# Reading the W75 face of an SsgA-family protein

Let's begin with a tryptophan. W75 sits on a strand of our target, an SsgA family sporulation and cell division regulator from Streptomyces. Around it lie C77, V83 and Q96 on strands, and a loop running from V13 to E20. A large aromatic side chain like this offers a broad surface for a binder to cover.

Target sequence: MSVVEQYARAHVVTDSPEAEDAVPVLLRYDSEADPLSVHVNLPGLHEGPHDWEFSRDLMERGLSVPATSGGVSIWPCGRVQAVIEFHSAEGVEVMQFDSHALLRFLRRTYTAGAPVGR

The binder was an 88-residue minibinder that met this face with two helices. On helix 1, I26 packed on the target's W75, C77 and V83, while R21 paired with the target's D15. On helix 2, V77 also covered W75, and F80 reached P66 and T68.

Starting binder sequence: GKKSRPVEIPMFPINDERLKRTFRMILNNGARLEGLKARFRLEDGKLILEEIEAESEEERERIIRLAKEYVEDLKKVYEFLKKLRESQ

A model of the two together, with the target as the first chain:
């Protein structure tokens, strides 16, 4: 199986202190189409980018230490959180995830990929 | 009912309002994810823990200790982001 998809809940940073609803975000990896990258799909937004692509290596590093590449920055905080910042011409979107959900996704991408060498 | 005195923890100053909002969200969601019953508020140089709900003095001390750990983690992130801006 070359495709891994997983929903994760994320909190978007807003100006409103009452904004506490998490939104579902689709995490996707395709080992045949793009084995080095992951996709994060931000549903429900009419304007702006809805699909972000960045290296799987960036996500793995960003879950351990702050890391950035291109328009994507990822950093852990505390014991259970990770933050992803998406920078575009339209501004910065900041999303907060349960780090265990991102780690589970990464593990699935490594186990779902083709076995090394045979 | 019961009233809980706010606790103030020294924290580094943050002069970026977007980053301050981000850190406030991280603290409150982290408390929720870890099952901490407290609300976090940021002021210049202080992290304020409000509405602490603890059944024992030991639980209250744990909540305060974890809040201090969050401050240290956020400090590392702040320094990383500052270095990133300086490299541009």
């Amino acid at each position: 199986m070359s495709v891994v998809e997983q929903y994760a809940r994320a909190h978007v940073v807003t100006d409103s202190p009452e904004a506490e609803d998490a939104v579902p975000v689709l995490l996707r990896y395709d080992s045949e189409a793009d084995p080095l990258s992951v996709h994060v799909n931000l549903p429900g937004l009419h304007e702006g980018p809805h699909d972000w692509e960045f290296s799987r290596d960036l996500m793995e590093r960003g879950l351990s230490v702050p890391a950035t590449s291109g328009g994507v920055s990822i950093w852990p905080c505390g014991r259970v959180q990770a933050v992803i910042e998406f920078h575009s011409a339209e501004g910065v979107e900041v999303m907060q995830f349960d780090s265990h959900a991102l780690l589970r996704f990464l593990r699935r991408t490594y186990t779902a990929g083709a076995p090394v060498g045979r | 009912g019961k009233k809980s005195r706010p606790v103030e923890i020294p924290m580094f100053p943050i002069n970026d309002e977007r980053l301050k909002r981000t850190f406030r969200m991280i603290l409150n969601n982290g408390a929720r994810l870890e099952g901490l019953k407290a609300r976090f508020r940021l002021e210049d140089g202080k992290l304020i823990l409000e509405e602490i709900e603890a059944e024992s003095e030991e639980e209250r001390e744990r909540i305060i200790r974890l809040a201090k750990e969050y401050v240290e983690d956020l400090k590392k992130v702040y320094e990383f982001l500052k270095k990133l801006r300086e490299s541009q």

Everything here, structures and outcomes alike, was computed by a model judging predicted interfaces; nothing was measured. Each step changed the parent sequence, meaning the best design so far.

## The V80 loop and the P66 edge

The first step was E to T at position 34, on helix 1. It was a poorer predicted binder, so the parent sequence kept E34. That glutamate had packed against the target's V80; for threonine, the model gave no reliable placement. The shorter side chain probably offered less to lay against the valine.

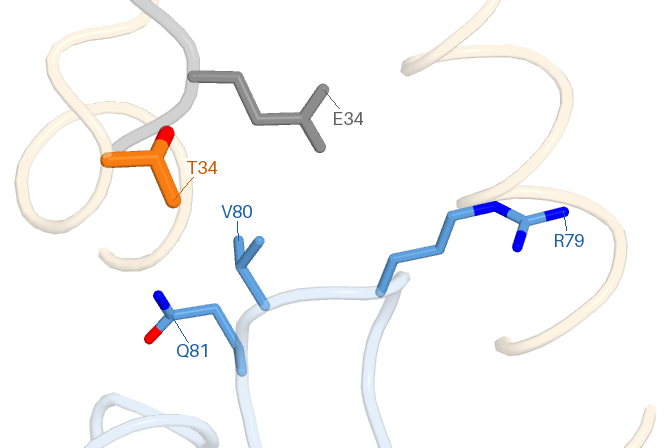
Close-up of E34T, with the old side chain gray, the new one orange and the target's R79, V80 and Q81 blue. Each close-up shows one of several predicted models, with close polar atoms joined by dashes; the description keeps to bonds found in a majority of the models.

Next came F to S at position 80, on helix 2. Predicted affinity was essentially unchanged, and F80 stayed. The phenylalanine had covered the target's P66 and T68, whereas serine touched only P66. New contacts from the binder's L19 and L81 to W75 and P66 may have made up for the lost bulk.

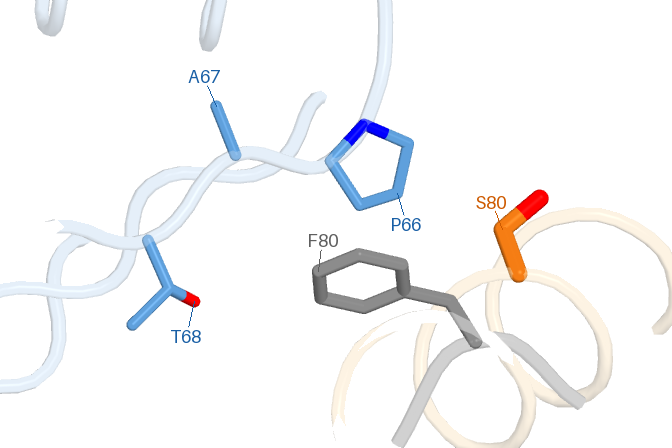
Close-up of F80S, with the target's P66, A67 and T68.

## The central strands and the V13 to A19 loop

At the center of helix 1, the change was I to K at position 26. The modelled interface deteriorated badly, and I26 was retained. Isoleucine had packed on the target's W75, C77 and V83, and its backbone had hydrogen-bonded to Q81. No dependable position emerged for the lysine. A charged side chain is likely a poor match for that largely nonpolar pocket.

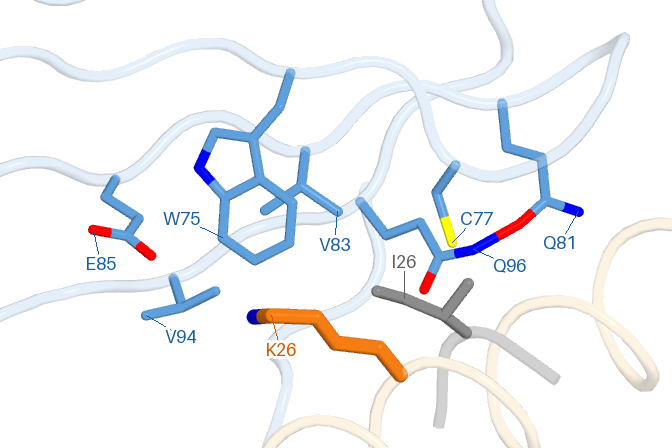
Close-up of I26K, with the target's W75, C77, Q81, V83, E85, V94 and Q96.

One position earlier, the change was M to F at position 25. Predicted affinity was much higher, and F25 entered the parent sequence. Methionine had rested on the target's H11 and V13; phenylalanine kept both and added A19. Its broad aromatic ring probably covered more of this patch.

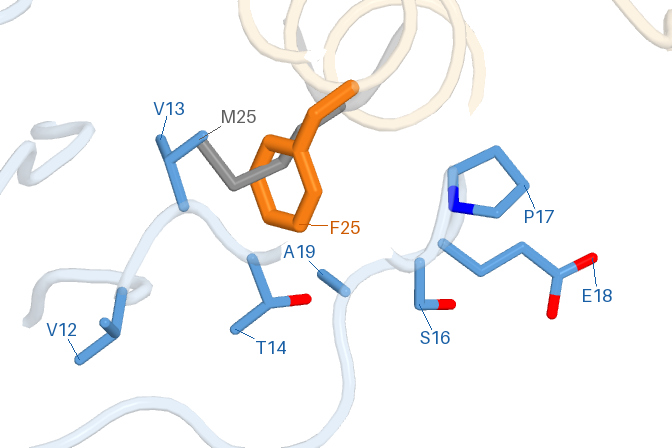
Close-up of M25F, with the target's V12, V13, T14, S16, P17, E18 and A19.

## Around G78 and R79, and back to P66

The following step was D to S at position 73, on helix 2. It brought a predicted loss, so D73 remained. Both side chains hydrogen-bonded to the backbone of the target's G78, but the aspartate had also packed on C77, and serine did not. The smaller side chain may simply have filled less space there.

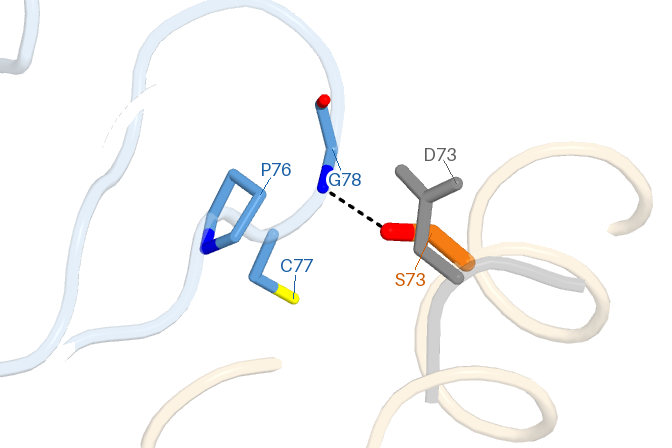
Close-up of D73S, with the target's P76, C77 and G78.

Then came L to K at position 66, near the start of helix 2. The model saw no real difference, and L66 stayed in place. Leucine had only grazed the target's R79, and lysine made no lasting contact. With so little at stake, a neutral result is unsurprising, though two positive charges would not be expected to attract.

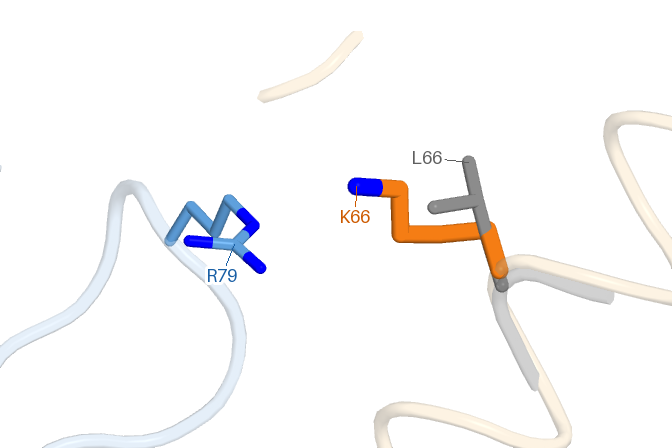
Close-up of L66K, with the target's R79.

Position 80 came up again, this time as F to W. This was a poorer predicted binder, and the parent sequence held on to F80. Tryptophan touched the same target residues as phenylalanine had: P66, A67 and T68. The contact list therefore doesn't explain the loss; the larger side chain may have fitted less comfortably.

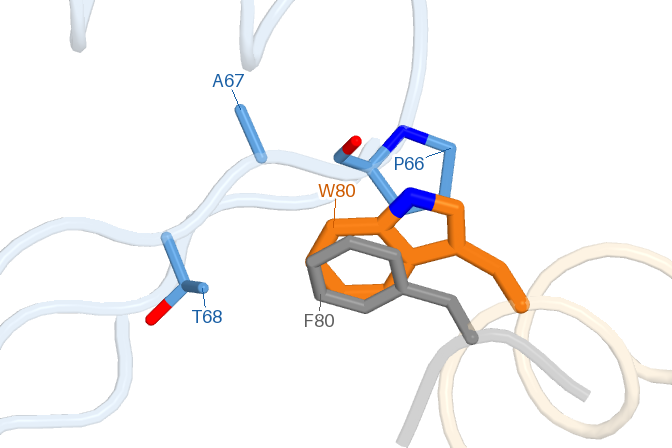
Close-up of F80W, with the target's P66, A67 and T68.

## D15 and the tryptophan

On helix 1, the change was R to V at position 21. Predicted affinity barely moved, and R21 was kept. Arginine had packed on the target's D15 and formed a salt bridge with it; valine kept the packing but could not keep the charge pairing. That bridge seems to have contributed little in this model, perhaps because it was exposed to water.

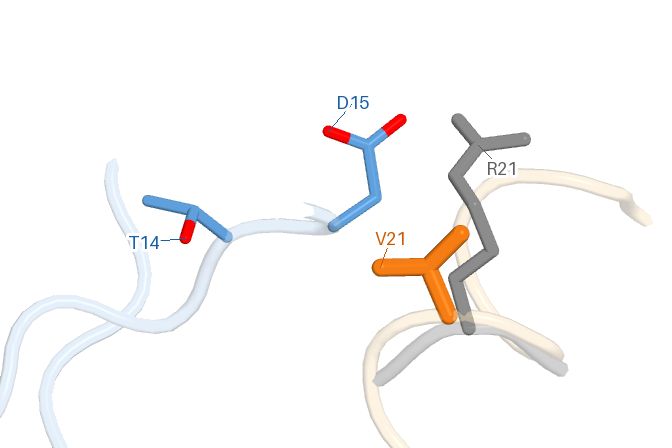
Close-up of R21V, with the target's T14 and D15.

Two positions along, the change was F to I at position 23. The modelled interface was far worse, so F23 stayed. Phenylalanine had packed on the target's W75, but isoleucine made no steady contact with the target. I26 did regain its packing on W75, yet this evidently didn't compensate. Losing an aromatic partner for the tryptophan is the likeliest cause.

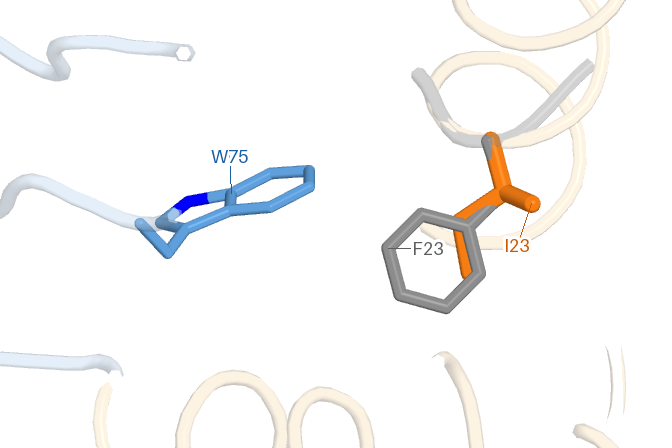
Close-up of F23I, with the target's W75.

## From H11 and Q96 to Q81

Farther along helix 1 came N to L at position 29. This was a better predicted binder, and L29 joined the parent sequence. Asparagine had packed on the target's A19 and hydrogen-bonded to Q96; leucine packed on H11 and Q96 instead. Greater nonpolar contact probably outweighed the lost hydrogen bond.

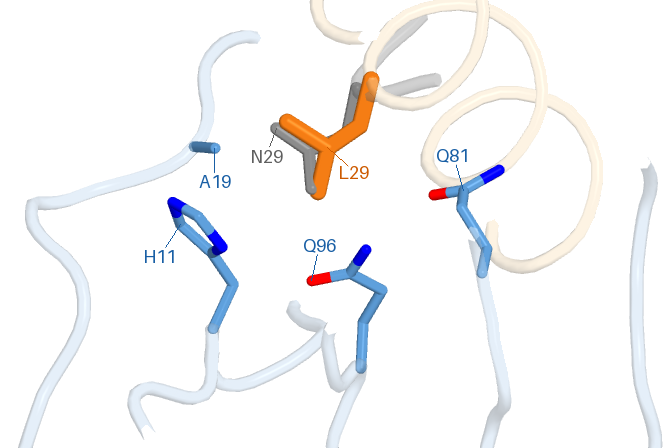
Close-up of N29L, with the target's H11, A19, Q81 and Q96.

Position 23 returned, now as F to L. Predicted affinity fell sharply, and F23 was again retained. Leucine, unlike isoleucine, still packed on the target's W75. Contact alone was therefore not enough, which suggests that the aromatic ring itself mattered. The binder's L74 also lost its contacts with W75 and C77.

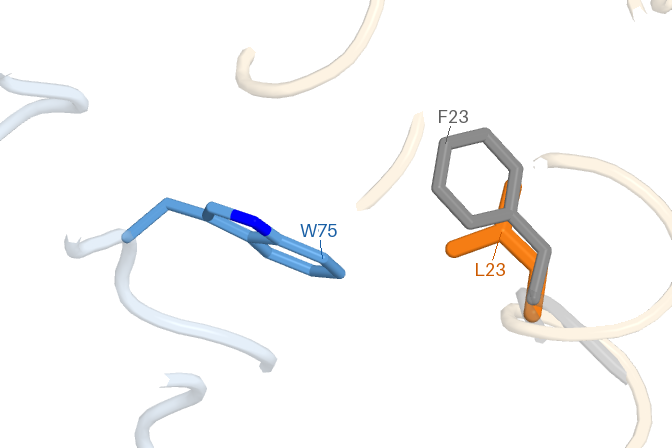
Close-up of F23L, with the target's W75.

The next step was G to L at position 30, where helix 1 passes the target's Q81. It gave a predicted loss, and G30 stayed. Glycine had hardly met Q81, while leucine packed on C77, G78 and Q81. Those gains came as I26's backbone bond to Q81 and D73's bond to G78 disappeared. The added bulk may have pushed the helix out of its preferred fit.

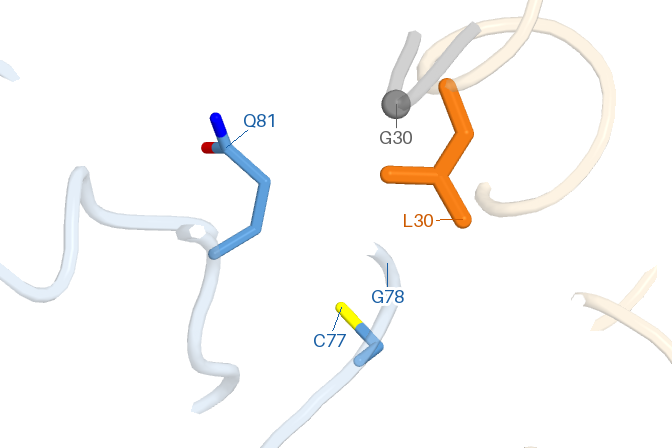
Close-up of G30L, with the target's C77, G78 and Q81.

## The end of helix 2 and the T14 to A19 loop

Near the end of helix 2, the change was R to E at position 85 of the binder. The modelled interface improved, and E85 was carried forward. Neither side chain had a steady contact with the target, so the contacts offer no explanation. Reversing the charge might have acted at longer range or within the binder, but that is only a guess.

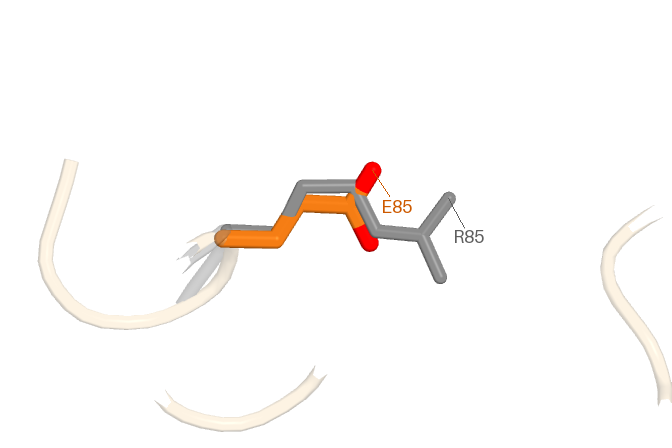
Close-up of R85E, where no target residue is close enough to be drawn.

Back on helix 1, the change was F to N at position 25. This was a poorer predicted binder, and F25 remained. Phenylalanine had covered the target's H11, V13 and A19; asparagine instead hydrogen-bonded to the backbone of T14 and S16. Those polar contacts apparently couldn't replace the lost nonpolar cover.

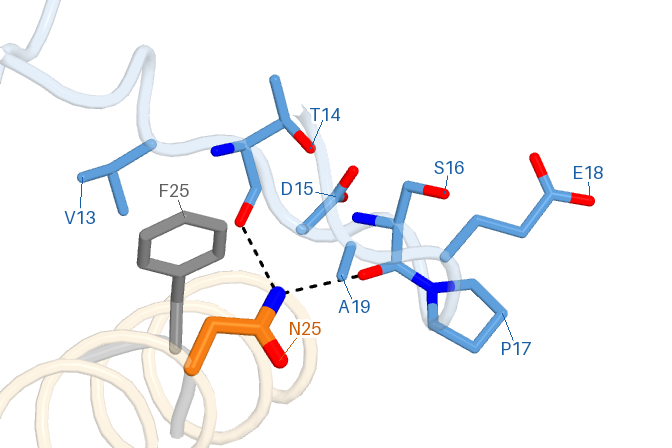
Close-up of F25N, with the target's V13, T14, D15, S16, P17, E18 and A19.

## E85 of the target, W75 and P66

At the start of helix 1, the change was R to K at position 18. Predicted affinity was lower, leaving R18 in the parent sequence. Arginine had formed a salt bridge with the target's own E85; lysine, despite the same charge, made only slight contact with D15. Positive charge was evidently not sufficient, and arginine's larger head group may suit this site better.

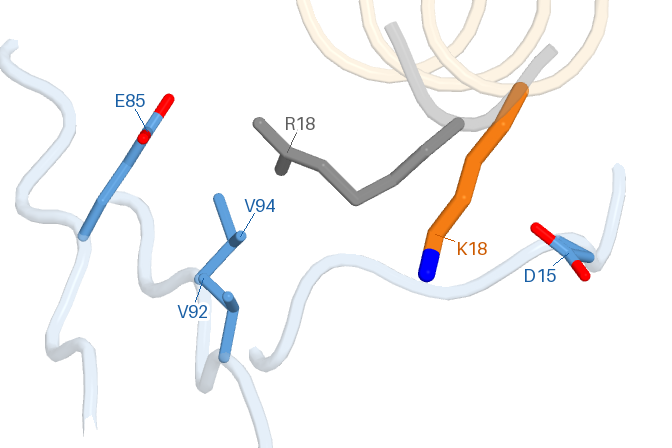
Close-up of R18K, with the target's D15, E85, V92 and V94.

F to L at position 23 was then tested again, now with E85 in the binder. Once more the predicted loss was large, and F23 stayed. Leucine still packed on the target's W75, as before. The repeat supports the same inference: this tryptophan prefers an aromatic partner.

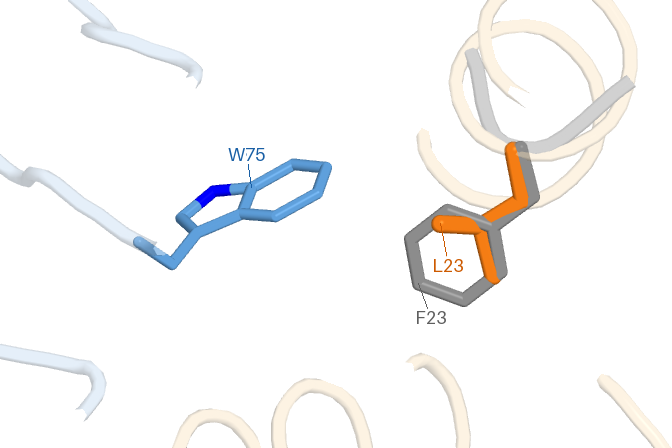
Close-up of F23L in the newer parent sequence, with the target's W75.

Position 80 was also revisited, with F to E. The modelled interface deteriorated, and F80 was kept. Glutamate packed on the target's V65 and P66 but gave up A67 and T68. A charged side chain is probably less at home on this mostly nonpolar edge.

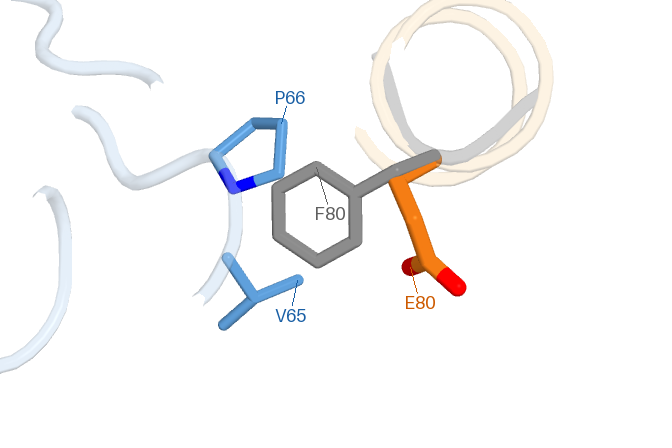
Close-up of F80E, with the old binder laid onto the new pose and the target's V65 and P66 drawn.

## The two arginines near D15 and E85

Another change at position 18 was R to S. It was a much poorer predicted binder, so R18 held its place. Serine carries no charge and reached nothing steadily, ending the salt bridge with the target's E85. Contacts from the binder's T22 and L74 to W75 vanished too, so the damage may not have been purely local.

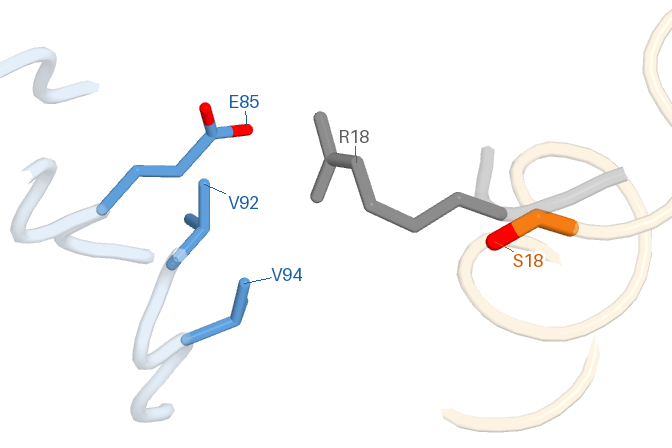
Close-up of R18S, with the target's E85, V92 and V94.

The step after that was R to Y at position 24. Predicted affinity was about level, and R24 was retained. Arginine had hydrogen-bonded to the backbone of the target's D15; tyrosine packed on P17 instead. One kind of contact may have roughly offset the other.

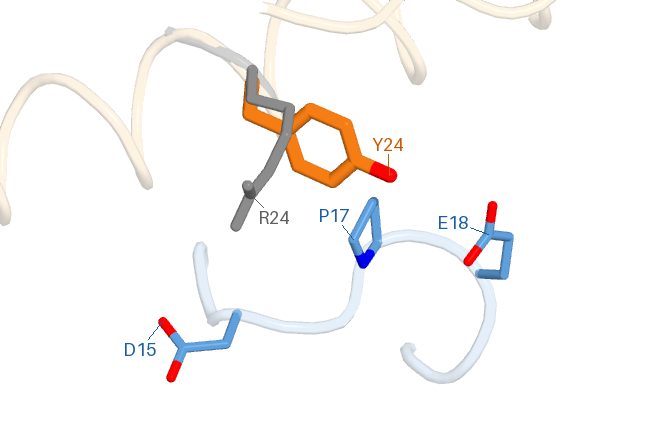
Close-up of R24Y, with the target's D15, P17 and E18.

## The assembled interface

That was the end of the series. The best design overall was the parent sequence carrying M25F, N29L and R85E, with a much higher predicted affinity than the starting binder.

Final binder sequence: GKKSRPVEIPMFPINDERLKRTFRFILNLGARLEGLKARFRLEDGKLILEEIEAESEEERERIIRLAKEYVEDLKKVYEFLKKLEESQ

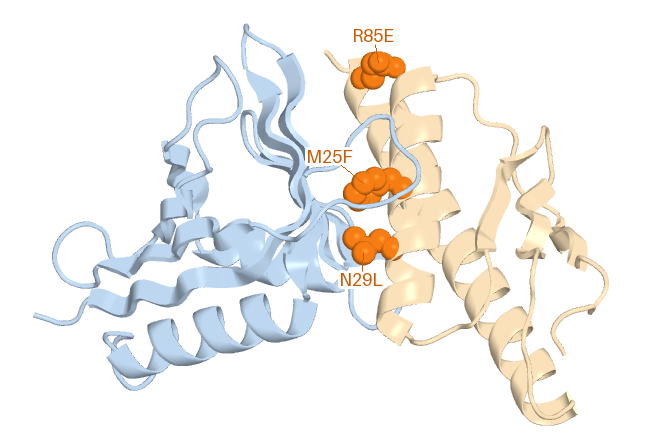
The whole final complex, target pale blue and binder pale orange, with the side chains that differ from the start as orange spheres.

## What this target wants from a binder

The predictions favor an aromatic side chain at position 23, facing the target's W75. Isoleucine and leucine both failed badly there, even though leucine kept the contact. Position 26 should stay nonpolar, toward C77 and V83; lysine was strongly disfavored.

Against H11, V13 and A19, position 25 favors phenylalanine over methionine or asparagine. Position 29 favors leucine over asparagine, next to H11 and Q96.

Position 18 favors arginine, which pairs with the target's E85. Lysine was worse and serine worse still. By contrast, the arginines at 21 and 24 looked replaceable, at least by the one alternative tried at each.

On helix 2, aspartate at 73 was preferred to serine beside C77 and G78. Position 80 is less clear: phenylalanine beat tryptophan and glutamate, but serine matched it in the starting design. Avoid adding bulk at G30, and keep E34 near V80 rather than shortening it to threonine. Glutamate at position 85 was favored for reasons the contacts don't show, so treat that as an observation, not a rule.